# Side-chain substitutions in a nanobody against a STAS/SEC14 domain protein

A surface that mixes small polar side chains, acidic groups and a few aromatic and aliphatic ones poses a chemical problem for a binder. It must cover the nonpolar atoms while replacing the hydrogen bonds that the polar atoms would otherwise make with water. The site considered here, spread over strands, loops and helices, belonged to a STAS/SEC14 domain-containing protein from Bacillales, possibly one domain of a larger chain. The binder was a nanobody of 114 residues. All structures and binding outcomes below were computed rather than measured.

Target sequence: MDKTNNLSTVKEHDLVITHLTGNISVDDVNHWYDDFISVCQPLLDNGQKFKLLVNRLPYQAEHFTVQKTWREKFFNDSLLKQCNAIAFVIESGDVMSHLKETYTSEKVQFFNDYSEAHQWITNFTAS

Starting nanobody: QVQLQESGGGLVQAGGSLRLSCAASGSISRNDVFGWYRQAPGKQREFVAISFGDYNSAAGSVKGRFTISRDNAKNTVYLQMNSLEPEDTAVYYCNVQHGKEQYWGQGTQVTVSA

Folding the sequences together gives this model.
């Protein structure tokens, strides 16, 4: 059975696409974050707004502290101020519900299908 | 360093089928994200399908008609295109993402005639 962990982050123009998928450890979150922030850092340094697609489908935390570690790194005021829009791809359930309760706005949307999220974020225009 | 080569494009009548292939060379992990994109003349490159691990998904405009699949032994990704329409005419590009690196193929032309 193949392990499906993917921790990749890429940027195309003003869209950052990041994957944190599979059976995820704290070490995976740390490795993912190092790559994620290194891709975002040039945008932050230039004061450039960007759009963000966060794929966590499928996602399983190896330990209960994994999600806490992710939240502490991801919810970064400097980074989030630069985001015009965020699309989350997450399984329907408790994680999605908790994120919706914590982080809801017209510029933040939740999807249980990657292709729908991709369509939404690429078509998003800030007003 | 990864190199990608698409093949299988060509001319087909509406309603027909084609299967595109993307052969990858170099260091590829089975955890890498594979994708298909397309670009019609005068349009921006458009997402078509994605595959990573056991997850596959296709854009709404092609859902039910296009299917992405992988052959890990051959390090190859496929796009099966059924019920082709003239609006599917485009250059189709294969894409691989690994860590912070992104690789693109040179593209293969698909032309669907009425």
């Amino acid at each position: 059975m193949d392990k499906t962990n993917n921790l990749s982050t890429v940027k195309e123009h003003d869209l950052v696409i990041t994957h944190l998928t599979g059976n995820i450890s704290v070490d995976d979150v740390n490795h993912w974050y190092d790559d994620f922030i290194s891709v975002c850092q040039p945008l932050l340094d230039n004061g450039q707004k960007f759009k963000l697609l966060v794929n966590r489908l499928p996602y399983q935390a190896e330990h209960f502290t994994v999600q806490k570690t992710w939240r502490e790194k991801f919810f970064n005021d400097s980074l989030l101020k630069q985001c015009n829009a965020i699309a989350f791809v997450i399984e329907s359930g408790d994680v999605m519900s908790h994120l919706k309760e914590t982080y809801t706005s017209e510029k933040v949307q939740f999807f249980n299908d990657y292709s729908e999220a991709h369509q939404w974020i690429t078509n998003f225009t800030a007003s | 360093q990864v190199q990608l080569q698409e093949s299988g494009g060509g001319l087909v009548q509406a309603g027909g089928s084609l299967r595109l292939s993307c052969a990858a060379s170099g260091s590829i992990s089975r955890n890498d994200v594979f994708g298909w994109y397309r670009q019609a003349p005068g349009k921006q490159r458009e997402f078509v399908a994605i595959s990573f691990g056991d997850y596959n998904s296709a854009a709404g405009s092609v859902k039910g008609r296009f299917t992405i699949s992988r052959d890990n032994a051959k390090n190859t990704v496929y796009l099966q295109m059924n019920s082709l329409e003239p609006e599917d005419t485009a250059v189709y590009y294969c894409n691989v993402q690994h860590g912070k690196e992104q690789y693109w193929g040179q593209g293969t032309q698909v032309t669907v005639s009425a």

Residues are numbered sequentially along each chain, without an antibody numbering scheme. In the starting model, the nanobody's CDR1 lay against the target's N-terminal residues, CDR2 and framework residue F47 met the region around target Y114, and CDR3 reached target T9, V10 and a nearby helix. Each mutant carried one substitution and was compared with the incumbent, the best design up to that point.

## F52G

The nanobody's F52, in CDR2, packed against target N55. Replacing it with glycine was computed to be unfavorable. No reliable pose emerged, but removing the whole side chain probably left a gap at the interface and loosened the loop.

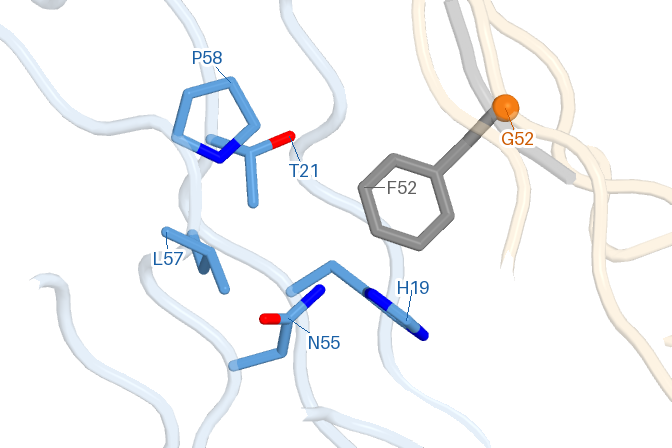
F52G overlaid on the incumbent's pose near target H19, T21, N55, L57 and P58, with the old side chain gray, the new one orange and target residues blue. Here and below, any dashes link polar atoms that lie close in one sampled model; some don't hold up in repeat predictions, and the text doesn't count them.

## Y55L

CDR2 residue Y55 rested on target L57 and Y114 and hydrogen-bonded to the Y114 backbone. Leucine here was predicted to impair binding severely, and the complex could not be modelled with confidence. Although hydrophobic, leucine lacks both the flat ring and the hydroxyl, either of which may have mattered.

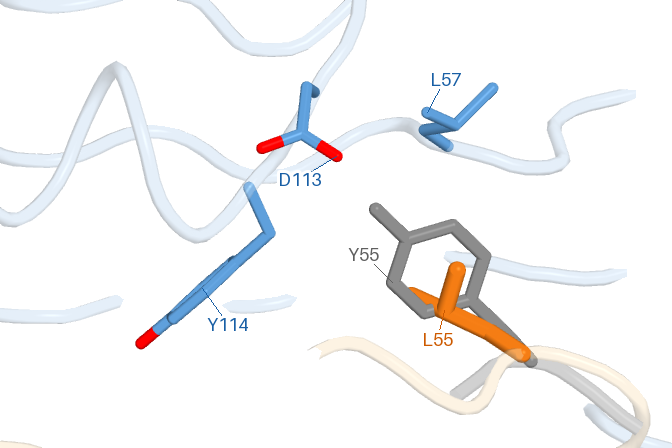
Y55L overlaid on the incumbent's pose near target L57, D113 and Y114.

## K100L

In CDR3, K100 lay against D35 and V39 of a target helix. The calculation strongly disfavored leucine and gave no dependable pose. Lysine offers a hydrocarbon stem for valine and a positive tip near aspartate, whereas leucine could presumably meet only the first need.

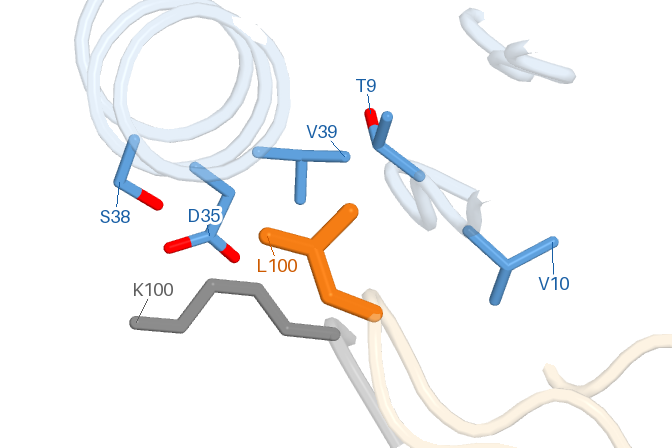
K100L overlaid on the incumbent's pose near target T9, V10, D35, S38 and V39.

## Q102F

Q102, also in CDR3, packed against target V10. Phenylalanine brought a predicted loss. The ring touched target V10, K11 and E12, but nanobody N31 lost its packing on target N5, and K100 traded its packing on target D35 and V39 for a salt bridge to D35. The wider local contact seemed to come at the expense of fit elsewhere.

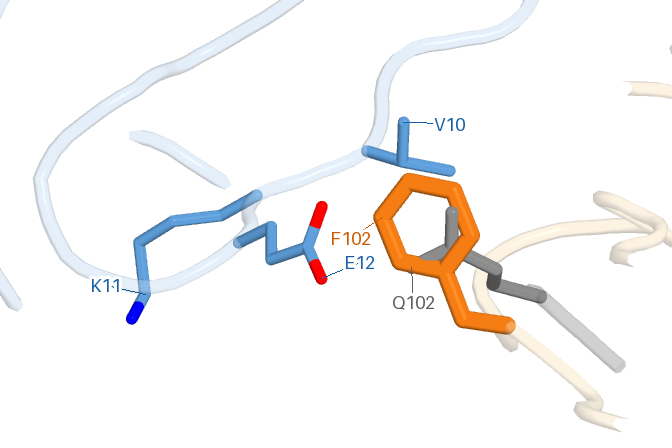
Q102F beside target V10, K11 and E12.

## I50S

The CDR2 residue I50 packed against target Y114. Substitution by serine was computed to be highly unfavorable, leaving the binding mode uncertain. A short polar side chain would probably cover the tyrosine poorly.

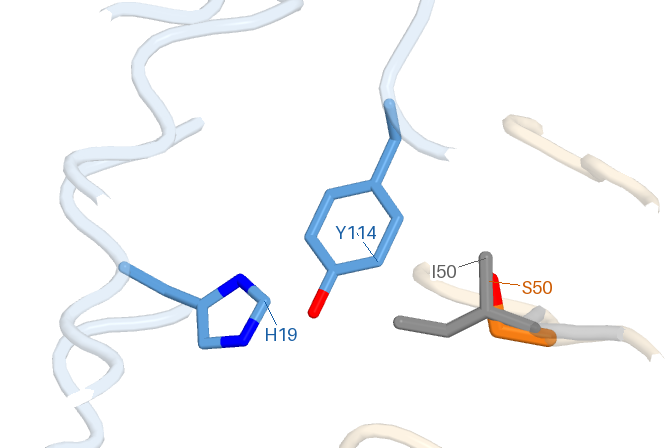
I50S overlaid on the incumbent's pose near target H19 and Y114.

## I50G

The same isoleucine, with its contact to target Y114, was next replaced by glycine. The result was a large predicted loss, again without a trustworthy pose. Since glycine added no polar group, the missing nonpolar bulk was the simplest explanation for both mutants at this position.

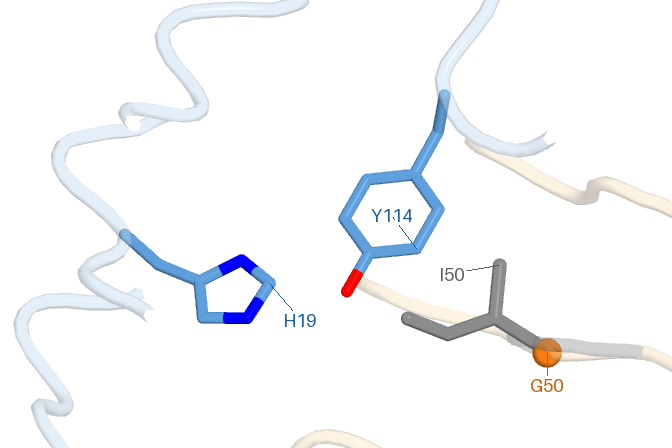
I50G overlaid on the incumbent's pose near target H19 and Y114.

## F52K

Lysine was substituted for F52, the CDR2 ring that lay on target N55. This mutant was strongly disfavored by the calculation and could not be placed reliably. Its predicted loss exceeded that of glycine, suggesting that a charge in this space cost more than a gap.

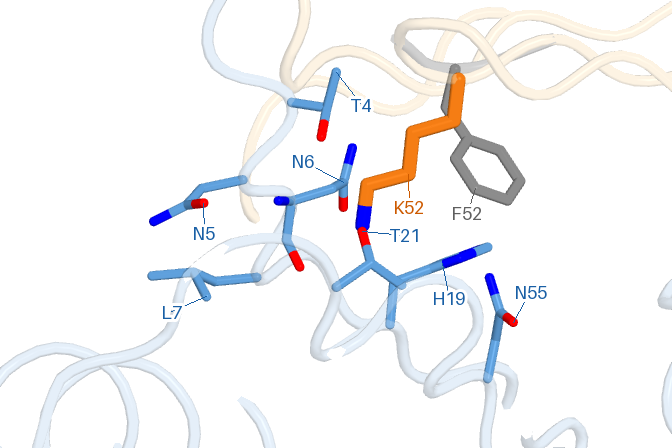
F52K overlaid on the incumbent's pose near target N6, H19, T21 and N55.

## Y55R

Arginine replaced Y55, which contacted target L57 and both the side chain and backbone of Y114. Binding was predicted to be greatly impaired, and no convincing pose was found. Arginine has length and hydrogen-bond donors, but its flexible, charged side chain was probably a poor match for these largely nonpolar neighbors.

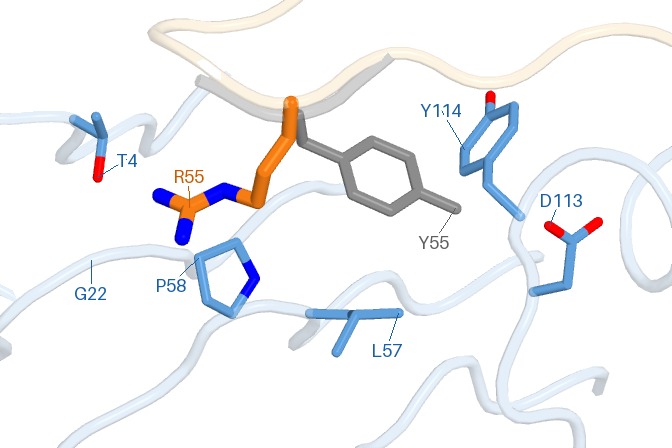
Y55R overlaid on the incumbent's pose near target L57, P58, D113 and Y114.

## G53N

G53, in CDR2, only grazed target T4. Asparagine was computed to be favorable, and the mutant became the incumbent. The new side chain hydrogen-bonded to target T21 and to the side chain and backbone of T4, and it packed against P58. An amide can both donate and accept hydrogen bonds, which likely suited this little-used, threonine-lined space.

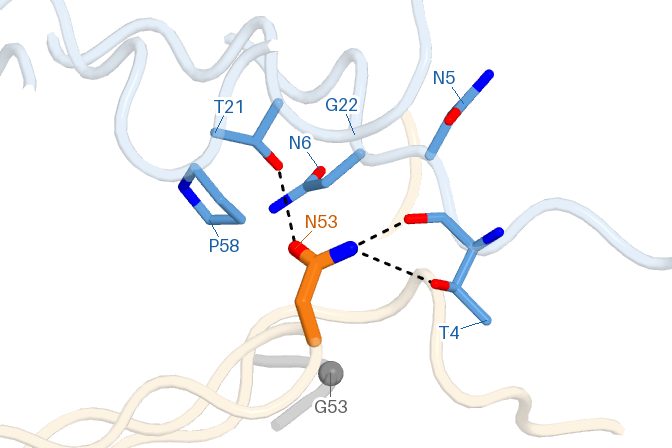
G53N among target T4, N6, T21 and P58.

## Q102V

On the G53N background, valine replaced Q102, the CDR3 neighbor of target V10. A large predicted loss followed. Valine still packed on V10, but the backbone hydrogen bond between nanobody G99 and target T9 disappeared, as did the packing of F52 on target H19. New polar contacts, from Q97 to target H19 and from K100 to target D35, did not compensate. As with phenylalanine, a hydrophobic replacement appeared to shift CDR3.

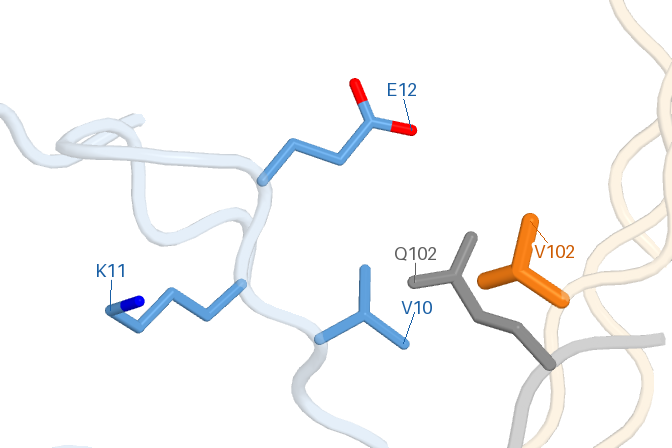
Q102V beside target V10, K11 and E12.

## K100H

In the incumbent, K100 packed on target D35 and V39 and also hydrogen-bonded to S38. Histidine was predicted to impair binding markedly. It made only glancing contact with target S8, T9, V10 and D35. Nanobody Q97 gained a hydrogen bond to target H19, but V33 and F52 lost their packing there, and N31 lost its packing on target N5. Like leucine, histidine is shorter than lysine and is usually uncharged, so reach, charge or both were probably needed.

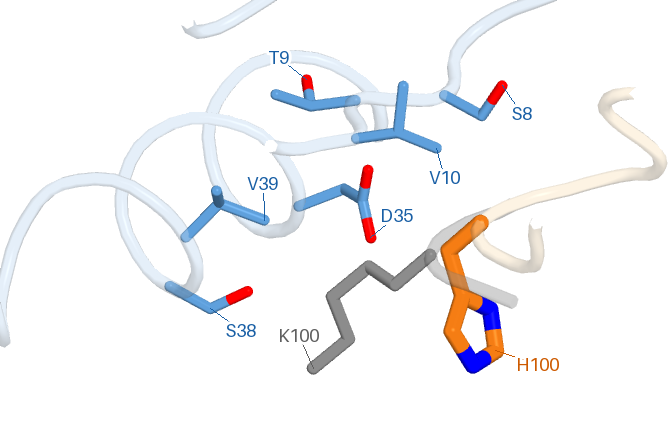
K100H near target S8, T9, V10, D35, S38 and V39.

## N53V

The nanobody's N53, hydrogen-bonded to target T4 and T21 and packed on P58, was changed to valine. The calculation disfavored this mutant. Valine packed against T4 and P58 without the hydrogen bonds, and the salt bridge from framework K63 to target D113 was lost. Asparagine's advantage therefore seemed to involve its polar amide as well as its volume.

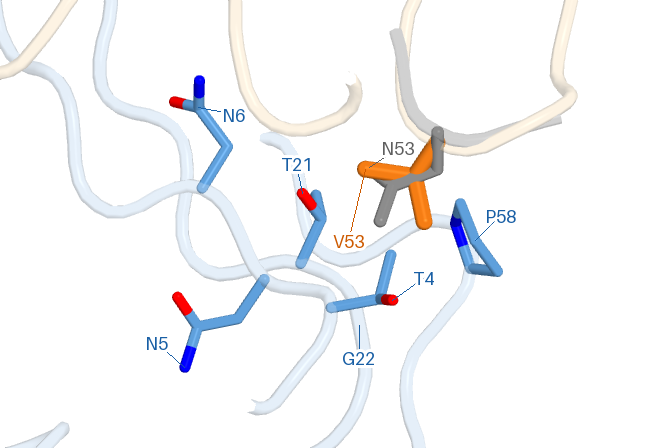
N53V among target T4, N6, T21 and P58.

## G99N

The backbone of G99, in CDR3, hydrogen-bonded to target S8 and to the backbone of T9. Asparagine proved highly unfavorable in the calculation, with no well-defined pose. Such a close main-chain approach may have left no room for a side chain, or required a conformation that glycine adopts most easily.

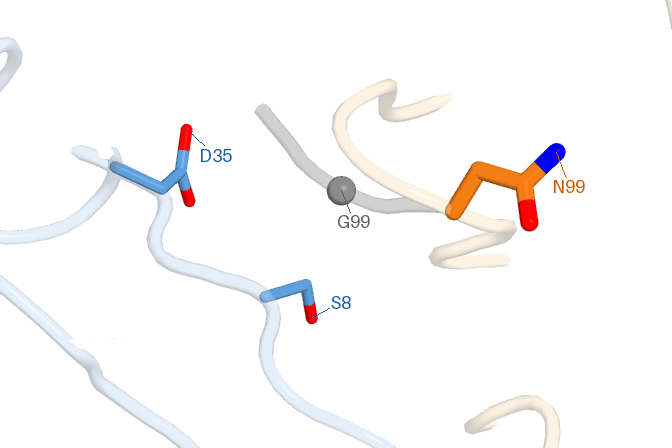
G99N near target S8 and D35.

## A59D

A59, in CDR2, made only marginal contact with target S115. Aspartate was predicted to improve binding and was carried forward with G53N. It too barely reached S115. Elsewhere, nanobody Y55 gained packing on target P58 but lost its hydrogen bond to the Y114 backbone, while N31 and F52 lost their packing on target T4 and H19, respectively. These contacts did not explain the predicted gain.

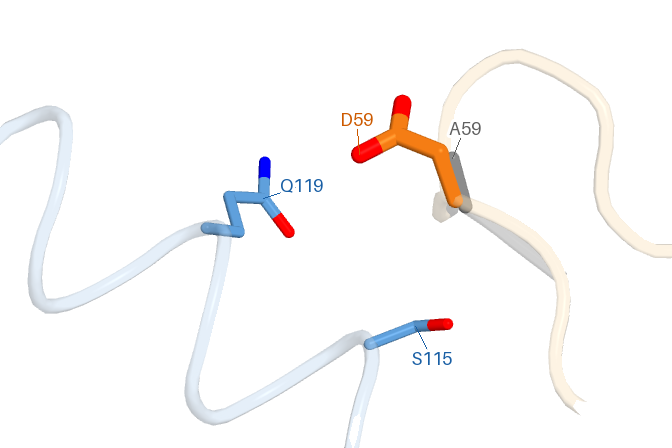
A59D near target S115 and Q119.

## Q97E

CDR3 residue Q97 hydrogen-bonded to target S8 and packed on V10. Glutamate produced a large predicted loss and no credible pose. Because the two side chains are almost identical in shape, the likely cause was the negative charge, which is costly to shield from water, or the loss of the amide's hydrogen-bond donor.

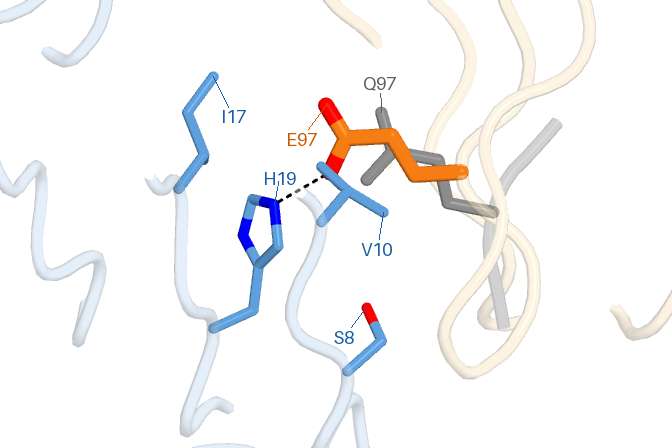
Q97E near target S8, V10, I17 and H19.

## Y55W

In the incumbent, Y55 packed on target L57 and P58 and hydrogen-bonded to E91. Tryptophan was strongly disfavored by the calculation. It retained only the L57 contact. Nanobody N31 regained contacts with target T4 and N6, but N53 lost its hydrogen bond to target N6 and its packing on P58, and G99 lost its bond to target S8. Together with leucine and arginine, this suggested that the site favored tyrosine's particular pairing of ring size and hydroxyl.

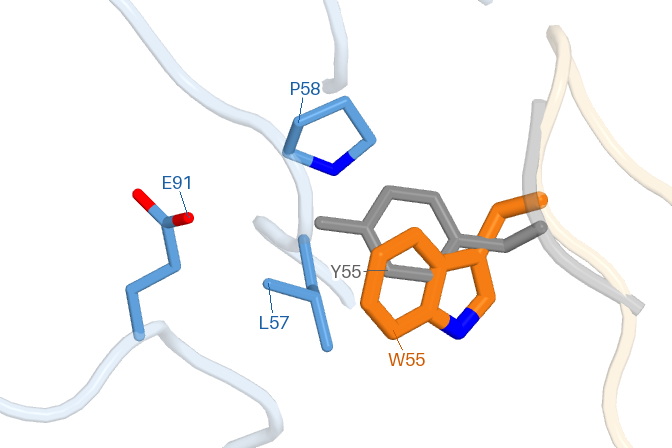
Y55W beside target L57, P58 and E91.

## F52I

F52 now packed against target N55 and Y114. Isoleucine yielded a predicted gain, and this mutant became the incumbent. The side chain packed on target T21 and P58 instead, and nanobody Y55 recovered its hydrogen bond to the Y114 backbone. N31 shifted from target N5 to T4 and N6, while V33 lost its packing on N6. Read alongside glycine and lysine, which were tried on the starting background, the result suggested that position 52 needed nonpolar bulk but no aromatic ring.

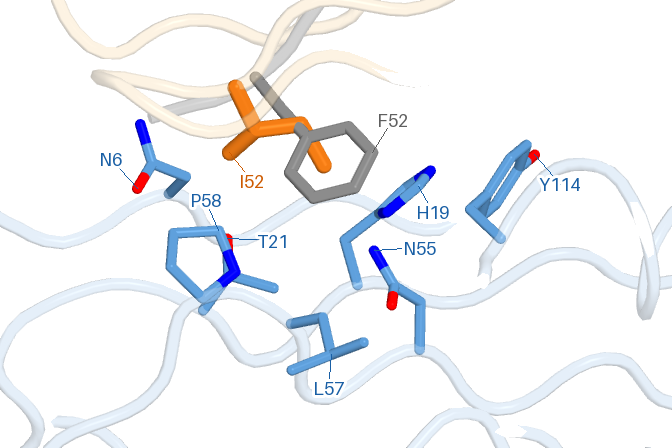
F52I among target H19, T21, N55, P58 and Y114.

## The resulting design

The best design combined G53N, A59D and F52I, all in CDR2. It was predicted to bind far better than the starting nanobody, and its interface was modelled with confidence.

Final nanobody: QVQLQESGGGLVQAGGSLRLSCAASGSISRNDVFGWYRQAPGKQREFVAISINDYNSADGSVKGRFTISRDNAKNTVYLQMNSLEPEDTAVYYCNVQHGKEQYWGQGTQVTVSA

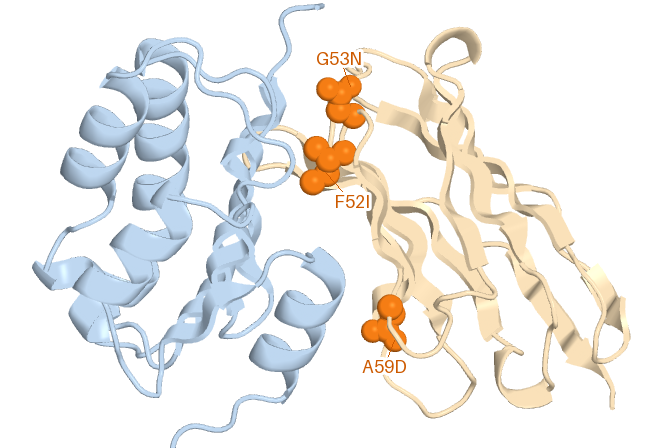
The final complex, with the target pale blue, the nanobody pale orange and the side chains that differ from the start as orange spheres.

## What the target wants from a binder

The predictions favored close nonpolar packing around target Y114, L57, P58 and T21. This came from nanobody F47, a bulky hydrophobic residue at 50, isoleucine at 52 and tyrosine at 55, which also hydrogen-bonded to the Y114 backbone. Nanobody S57 and A58 added hydrogen bonds around target D113 and S115. In CDR1, R30 paired with target D2, N31 met T4 and N6, and V33 covered H19. Of these, only positions 50, 52 and 55 were varied.

Along target S8 to V10, the calculation favored a neutral amide at nanobody position 97, glycine at 99 and glutamine at 102, with a long, positively charged lysine at 100 reaching the target helix at D35, S38 and V39. Asparagine at 53 and aspartate at 59 were also favored, although neither was among the final model's main contacts, and the benefit of aspartate remained unexplained.

The predictions argued against shrinking nanobody positions 50 or 52 to very small residues, placing a positive charge at 52 or 55 or a negative one at 97, and adding a side chain at 99. They also disfavored leucine or tryptophan at 55, shorter residues at 100 and hydrophobic replacements at 53 or 102, even where the new side chain touched more of the target.